One arginine stood among the isoleucines, leucines and lysines on the strands of the binding site. The target was a DUF4780 domain-containing protein from the mosquito Aedes albopictus, possibly a single domain of it, and the design was an 88-residue minibinder. All structures and binding effects here were inferred by computation, not observed.

Target sequence: MDHDFEDALLASPSHGCSKQQSSSSASSQGKAPSDGTGNELKIVIKRVVDDVDADFFEKLLLELSKMQCLVPAHETQPCFKGSGHSLGVGWFHAADSNSLVWLNHSLKIIQESGTVPDFTVSAFIPILHLRRAIVNVPNIPRLGKNGASVVLQTISRLNRNLNTKFWKVIKILPLTNGKYSVIIGIDEKSVNQIEKQSCKIYYSLSQVYVKVYSKNE

Starting binder: QDDDKIEKLLEKFFDKIDWDKADKFMEENGGFFFFAASSSFFDSDVYEEIAEKLAKEFGLDDDEEEILYYFFFGDDDDFLFVLKKLAQ

Predicted complex (target, then binder):
């Protein structure tokens, strides 16, 4: 029962610059936010009225290929680690920042030309490499509508050794006794630091326990 | 007392999931562009299919599958409601 769209994702040709980076990290899960290079080079394509299907994606690839062939031979060529579509969404993975810039520019031209049906372009927002954690915190300060920001600021101010820049609050669950269960995605560097301090962090007028869930569970 | 039951159910659920394996499954089976927060990235039929496949992968029962579904695809109120319902 193998739904392996990664093979389709890697169908794009390469100019030798992409093959060395694509497979070596498969076992380590070491794509911490500090590495950052893969996801910031990814683009997501959605259609305005329909799903991205094979017909649409083939047309989009044809237009992009035409523009790629127009890049003068002496200029840096745009290179891609892969492209594909799955579940009604298209994607591209540029090999480097210059290729990403070219891709965004070319997609804008194609959008404006009307040669393919209307679509939108967005950056890939990665959450898959954050460790899940649960923190039970008092409702001090009160969380209100901006509870995620309040929680992260409270932690950051009181724990100067933690950088919450890459943390993502996934759920804030108000409990009846004036406490919250907060489910957070935490980067590996922060997890390592939290574990060094016995999984306790300062929060408001106390310490709270951070229960981290890991891949070795 | 209700809070204690909710907290224990949440922790029991999280302990039961191999999150590295779940994340890999999501990446391979349509969660490749998963967005944790507010976005309705896919329609509900896709979400139900993903949750069902994950539940089968981890041997989850129907209640645990419902928790899983609302954890990935529900908002905070829906998820808390499911936890409250199942903690009783």
């Amino acid at each position: 029962m193998d739904h392996d769209f990664e093979d389709a994702l890697l169908a794009s040709p390469s100019h030798g610059c992409s093959k060395q980076q694509s497979s070596s990290s498969a076992s380590s899960q070491g794509k911490a936010p500090s590495d950052g290079t893969g996801n910031e080079l990814k683009i997501v394509i959605k259609r305005v009225v329909d799903d991205v299907d094979a017909d649409f994606f083939e047309k989009l690839l044809l237009e992009l290929s035409k523009m790629q062939c127009l890049v003068p031979a002496h200029e840096t060529q745009p290179c891609f680690k892969g492209s594909g579509h799955s579940l009604g969404v298209g994607w591209f993975h540029a090999a480097d920042s210059n290729s990403l810039v070219w891709l965004n520019h070319s997609l804008k031209i194609i959008q404006e030309s009307g040669t393919v049906p209307d679509f939108t372009v967005s950056a890939f927002i990665p959450i898959l490499h954050l460790r899940r954690a649960i923190v039970n915190v008092p409702n001090i300060p009160r969380l209100g509508k901006n509870g995620a920001s309040v929680v992260l600021q409270t932690i950051s101010r009181l724990n100067r050794n933690l950088n919450t820049k890459f943390w993502k609050v996934i759920k804030i669950l108000p409990l009846t006794n004036g406490k919250y269960s907060v489910i957070i995605g935490i980067d590996e560097k922060s997890v390592n630091q939290i574990e060094k301090q016995s999984c306790k962090i300062y929060y408001s007028l106390s310490q709270v326990y951070v229960k981290v869930y890991s891949k070795n569970e | 007392q209700d809070d204690d039951k909710i907290e224990k159910l949440l922790e029991k659920f999280f302990d039961k999931i191999d999150w590295d394996k779940a994340d890999k499954f999501m990446e391979e089976n349509g969660g490749f562009f998963f967005f944790a927060a507010s976005s309705s990235f896919f329609d509900s039929d896709v979400y139900e299919e993903i949750a069902e496949k994950l539940a089968k992968e981890f041997g989850l029962d129907d209640d645990e599958e419902e928790i899983l579904y609302y954890f990935f695809f529900g908002d905070d109120d829906d998820f808390l409601f499911v936890l409250k319902k199942l903690a009783q």

In the starting model, the binder's Asp23 formed a salt bridge with that arginine, the target's Arg132. Binder helix 1 lay along the target's Leu175, Ile134 and Ile183, while helices 4 and 5 met the stretch from Ile170 to Pro174. Each mutant was made from, and compared with, the incumbent, the best binder up to that point.

## Mutant 1: positions 7 and 76

Tryptophan in place of Glu7, in helix 1, with lysine in place of Asp76, in helix 5, greatly weakened predicted binding. Glu7 had rested against the target's Leu175. Asp76 had touched the target's Lys171 and hydrogen-bonded to the backbone of Ile172. The mutant could not be placed reliably, so its contacts were unknown. A lysine beside Lys171 may have been repelled, or the tryptophan may have been too bulky, but the two effects could not be separated. The starting design remained the incumbent.

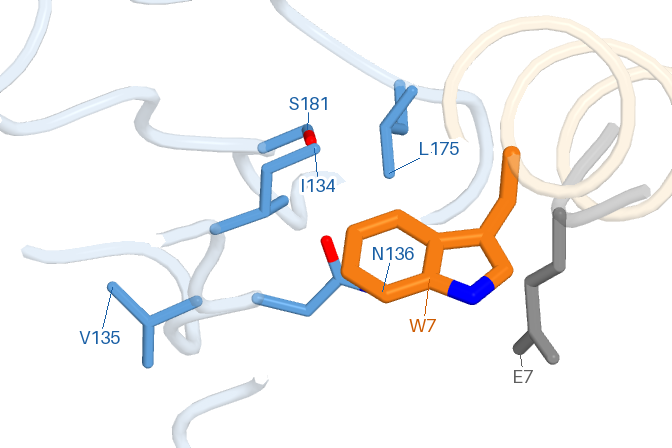
Tryptophan in place of Glu7 near the target's Ile134, Leu175 and Ser181, with the old side chain gray, the new one orange and target residues blue. Only one of the repeated predictions is pictured each time, with dashes for its possible hydrogen bonds; the description keeps to bonds found in a majority of the models.

## Mutant 2: positions 10, 23 and 79

Predicted binding after putting phenylalanine in place of Leu10, methionine in place of Asp23 and tryptophan in place of Phe79 was far weaker. Leu10 had nestled against the target's Ile134 and Ile183, Asp23 in helix 2 had paired with Arg132, and Phe79 had covered Lys171 and Leu173. No dependable complex emerged. Crowding by the larger side chains and loss of the salt bridge were both plausible causes, and none of the mutations was kept.

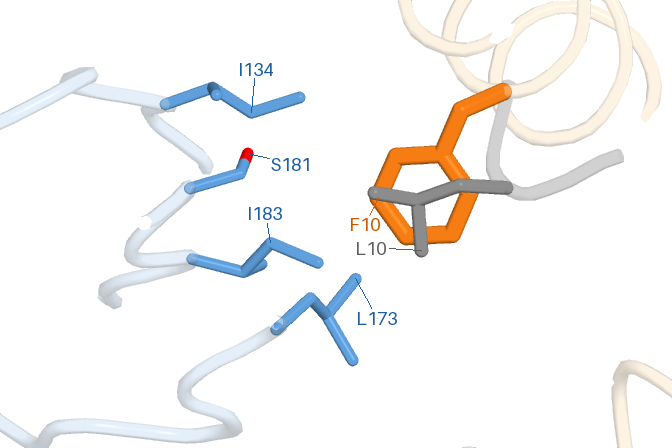
Phenylalanine in place of Leu10, with the target's Ile134, Leu173, Ser181 and Ile183.

## Mutant 3: positions 27 and 35

Carrying phenylalanine in place of Glu27 and tyrosine in place of Phe35, the binder was predicted to bind better than the incumbent. Glu27, in helix 2, had only grazed the target's Leu128, whereas the new ring lay against both Leu128 and Phe124, a nonpolar patch poorly suited to a carboxylate. Phe35, in a loop, had skimmed the target's Ile125 and Ile127. Tyrosine settled against Ile127 and Ile170 and hydrogen-bonded to Arg132. Either mutation could have supplied the gain, and both were carried forward.

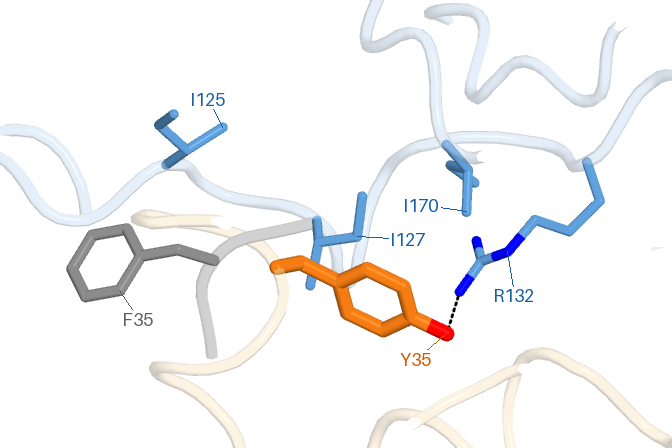
Tyrosine in place of Phe35, with the target's Ile125, Ile127, Arg132 and Ile170.

## Mutant 4: position 79

Glutamine in place of Phe79 was highly unfavorable for predicted binding. The ring had lain across the target's Leu173 and Lys171, whose long aliphatic stem also offers nonpolar surface. With glutamine, the binder's position became uncertain. This lone mutation suggested that a smaller, polar amide could not substitute for the ring's fit, and Phe79 stayed.

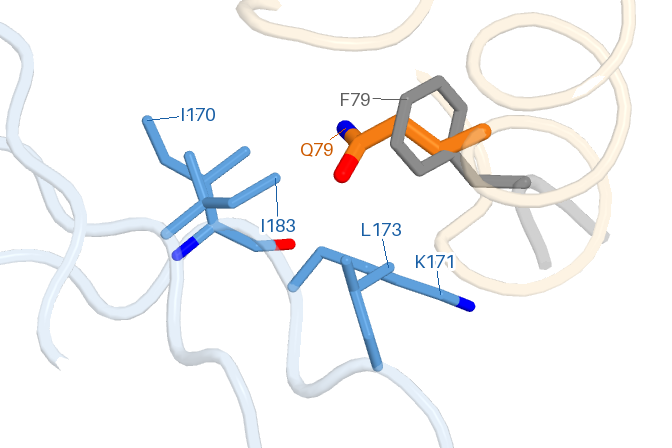
Glutamine in place of Phe79, with the target's Ile170, Lys171, Leu173 and Ile183.

## Mutant 5: position 36

Under methionine in place of Ala36, modelled binding was worse. Neither side chain at this loop position kept a consistent contact with the target. The binder moved, and its Glu7 lost a salt bridge to the target's Lys179, but the local contacts did not explain why. The mutation was dropped.

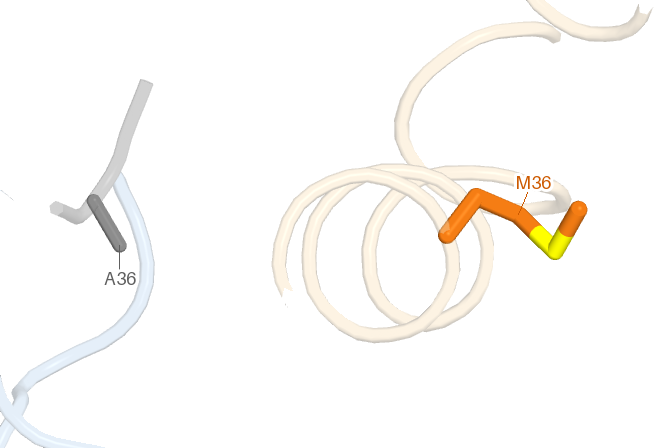
Methionine in place of Ala36, with the old binder laid onto the new pose and no target residue near enough to draw.

## Mutant 6: positions 7, 14 and 77

Methionine in place of Glu7, methionine in place of Phe14 and glutamate in place of Asp77 together strengthened predicted binding. Met7 gave up the salt bridge to the target's Lys179, kept Leu175 and reached Ser181. Met14, also in helix 1, retained the target's Arg132 and Tyr213 but let go of Ile134 and Ile183. Position 77, in helix 5, stayed clear of the target.

The binder repositioned, and its Asp18 gained a hydrogen bond to the target's Asn216. Flexible, nonpolar methionines may have let the helix seat more comfortably, though no single mutation could be credited. This mutant became the incumbent.

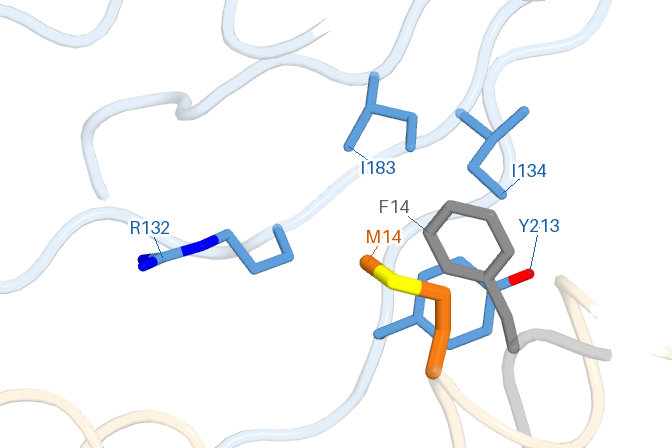
Methionine in place of Phe14, with the target's Arg132, Ile134, Ile183 and Tyr213.

## Mutant 7: position 71

Predicted binding after placing leucine in place of Phe71, in helix 4, was about the same. Leucine lost the ring's contacts with the target's Ile170 and Ile183 but preserved the backbone hydrogen bond to Lys171. As the binder resettled, its Asp23, Asp76 and Phe79 reached the target's Ile127, Ile172 and Ile183, respectively, while the bond from Asp18 to Asn216 disappeared. These gains may have offset the losses. The incumbent kept Phe71.

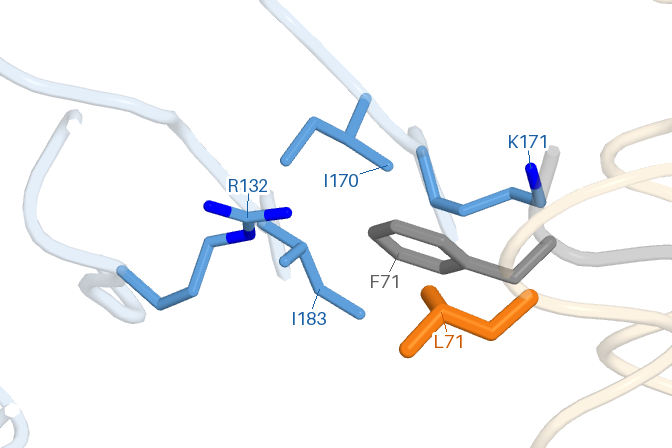
Leucine in place of Phe71, with the target's Arg132, Ile170, Lys171 and Ile183.

## Mutant 8: position 11

Carrying histidine in place of Glu11, in helix 1, the binder improved on the incumbent in computed binding. Glutamate had formed a salt bridge with the target's Lys211 and leaned on Tyr213. Histidine instead lay against Ile134 and hydrogen-bonded to Tyr213. Its compact, polar ring apparently suited a spot where an aliphatic side chain adjoined a hydroxyl. The gain came despite losing the salt bridge and, as the binder shifted, the hydrogen bond from Asp18 to the target's Asn216. His11 was carried forward.

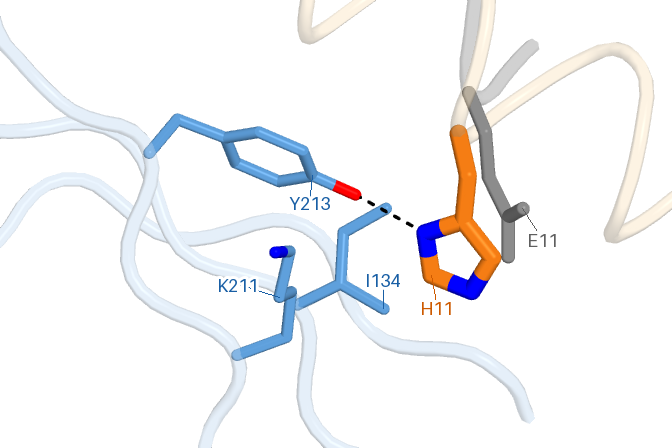
Histidine in place of Glu11, with the target's Ile134, Lys211 and Tyr213.

## Mutant 9: position 23

Glutamine in place of Asp23 was unfavorable for predicted binding. Aspartate had touched the target's Leu128 and paired its charge with Arg132. In a somewhat altered arrangement, glutamine contacted Ile127 and Arg132 and still hydrogen-bonded to the arginine. A neutral hydrogen bond seemed a poor exchange for the salt bridge, consistent with mutant 2, which had also removed this charge. Asp23 was retained.

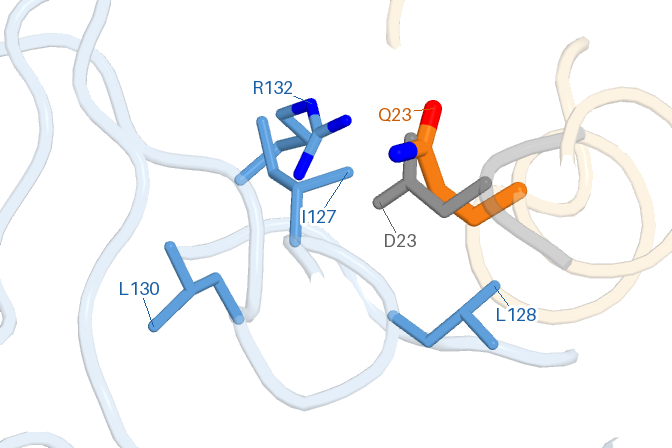
Glutamine in place of Asp23, with the target's Ile127, Leu128, Leu130 and Arg132.

## Mutant 10: position 11

Under tryptophan in place of His11, expected binding was worse. The indole lay against the target's Lys211, abandoning both Ile134 and the hydrogen bond to Tyr213. The binder moved and its Phe27 regained the target's Leu128, without making up the difference. Like glutamate, tryptophan engaged Lys211 and missed Ile134, suggesting that histidine's particular size and hydrogen bonding mattered more than simply having a ring. His11 stayed.

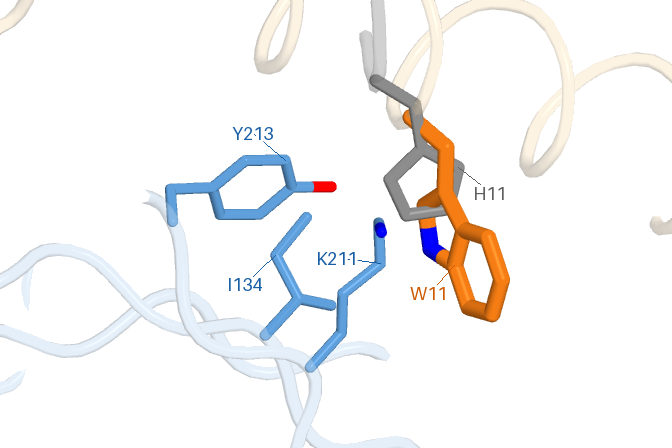
Tryptophan in place of His11, with the target's Ile134, Lys211 and Tyr213.

## Mutant 11: position 18

Asparagine in place of Asp18 left predicted binding essentially unchanged. Both versions of this loop residue touched the target's Asn216, although the binder shifted. The amide removed a negative charge close to the target's Glu217, but that repulsion had evidently cost little, perhaps because water screened it. The mutation was not adopted.

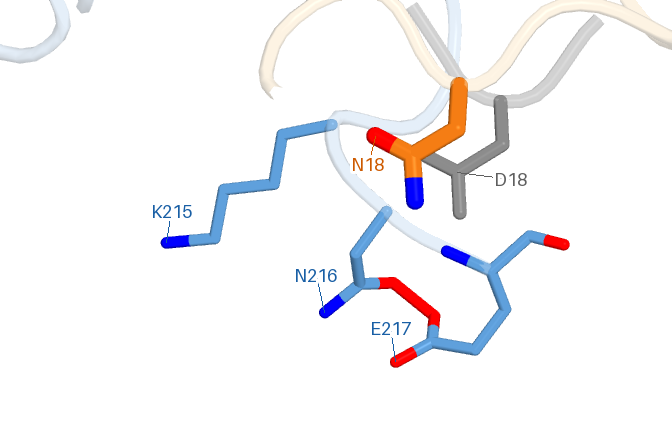
Asparagine in place of Asp18, with the target's Lys215, Asn216 and Glu217.

## Mutant 12: positions 41 and 75

Modelled binding after introducing alanine in place of Phe41 and asparagine in place of Asp75 was much the same. Phe41 had touched the target's Val89 at the start but had no lasting partner in the incumbent. After the binder moved, Ala41 met the target's Phe5. Position 75 only brushed the target's Lys171, with or without its charge. Both loop positions appeared peripheral, and the incumbent stood.

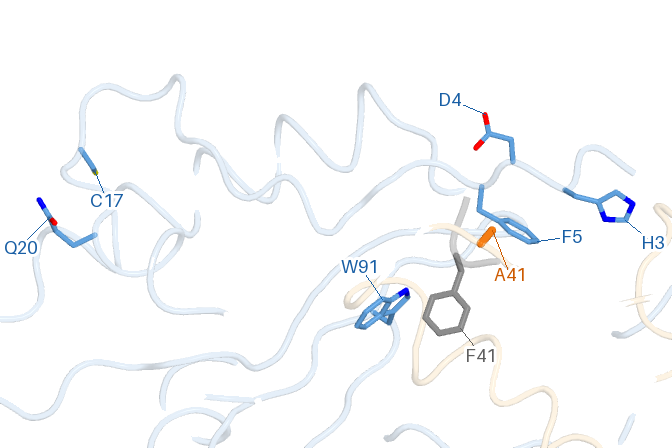
Alanine in place of Phe41, with target residues including Asp4, Phe5 and Trp91.

## Mutant 13: position 30

Carrying threonine in place of Gly30, in helix 2, the binder roughly matched the incumbent in predicted binding. Neither residue held a persistent contact with the target. A change in seating drew the binder's Asp23 off the target's Leu128 at no evident cost. Gly30 was kept.

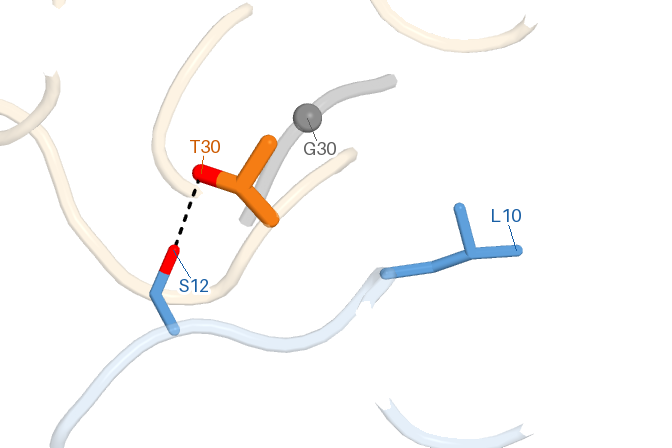
Threonine in place of Gly30, with the target's Leu10 and Ser12.

## Mutant 14: positions 20, 36 and 41

The combination of asparagine in place of Asp20, aspartate in place of Ala36 and asparagine in place of Phe41 was about neutral for predicted binding. In helix 2, Asn20 lost the salt bridge to the target's Lys215 and only skirted His129, Lys215 and Asn216. Asp36 gave up alanine's faint contacts with the target's His85, Ser86 and Trp91, and position 41 remained unengaged. The binder shifted, bringing its Phe27 against the target's Pro126. The Lys215 salt bridge therefore looked dispensable, unless another change had compensated. None of these mutations was carried forward.

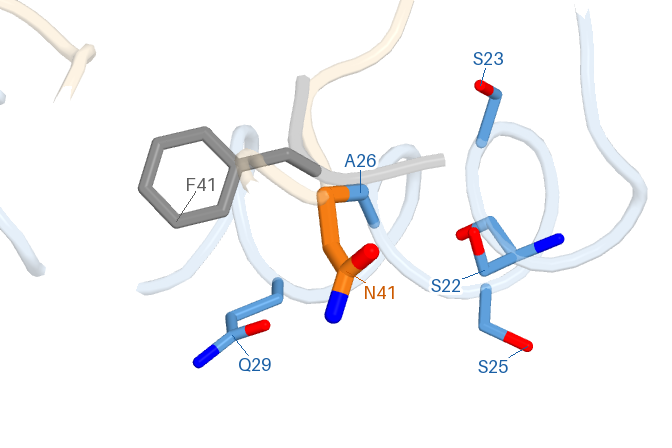
Asparagine in place of Phe41, with the old binder laid onto the new pose and target residues including Ser22, Ser25 and Gln29.

## Mutant 15: positions 3 and 79

Under glutamate in place of Asp3 and isoleucine in place of Phe79, predicted binding was far worse. Glu3, early in helix 1, preserved the contact with the target's Leu175 and the hydrogen bonds to Thr176, though it no longer pressed against the threonine. Ile79 lost the target's Lys171 and scarcely reached Leu173, and as the binder moved, its Leu80 also left Leu173. Position 79 was the likelier cause, given mutant 4, although it was not isolated here. A branched nonpolar side chain apparently lacked the ring's reach. Both mutations were discarded.

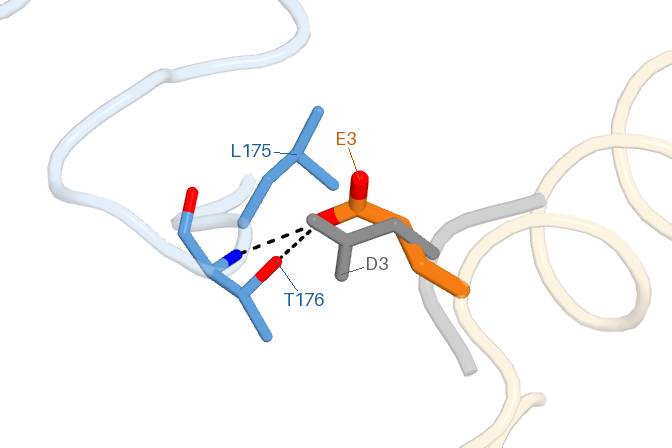
Glutamate in place of Asp3, with the target's Leu175 and Thr176.

## What the predictions favored

The best design overall was mutant 8, carrying Met7, His11, Met14, Phe27, Tyr35 and Glu77. Its interface was modelled with confidence, and its predicted binding was far better than that of the starting design.

Final binder: QDDDKIMKLLHKFMDKIDWDKADKFMFENGGFFFYAASSSFFDSDVYEEIAEKLAKEFGLDDDEEEILYYFFFGDDEDFLFVLKKLAQ

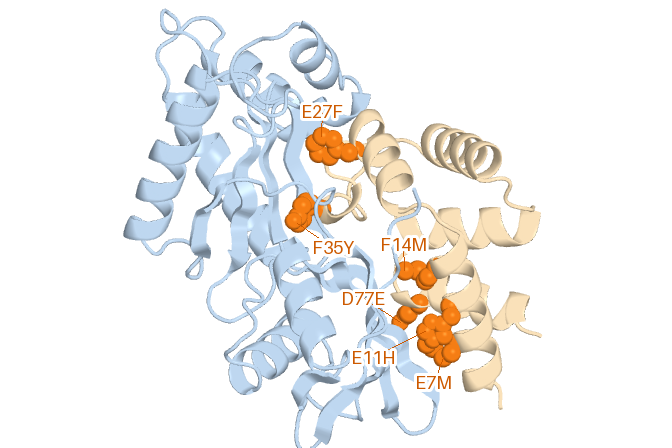
The whole final complex, with the target pale blue, the binder pale orange and side chains that differ from the start as orange spheres.

The predictions most clearly favored phenylalanine at binder position 79, over the target's Lys171 and Leu173; a negative charge at 23, facing Arg132; and histidine at 11, between Ile134 and Tyr213. Methionines at 7 and 14 and aromatic residues at 27 and 35 were favored only as groups. In the final model, the rings at 27 and 35 both met the target's Phe124, and Tyr35 lay against Trp91 with backbone hydrogen bonds to His85 and Ser86, so its earlier bond to Arg132 had not lasted.

Around these, the binder's Leu10 covered the target's Ile134 and Ile183, Leu80 covered Leu173 and Pro174, and Asp3 and Asp76 hydrogen-bonded to Thr176 and Ile172, respectively. Binder positions 18, 20, 30, 41, 71 and 75 appeared to tolerate the changes tried. The predictions argued against replacing Phe79, neutralizing Asp23, or putting tryptophan at 11 or methionine at 36. Less certainly, since they came in combinations, they also disfavored large rings at 7 and 10 and a positive charge at 76.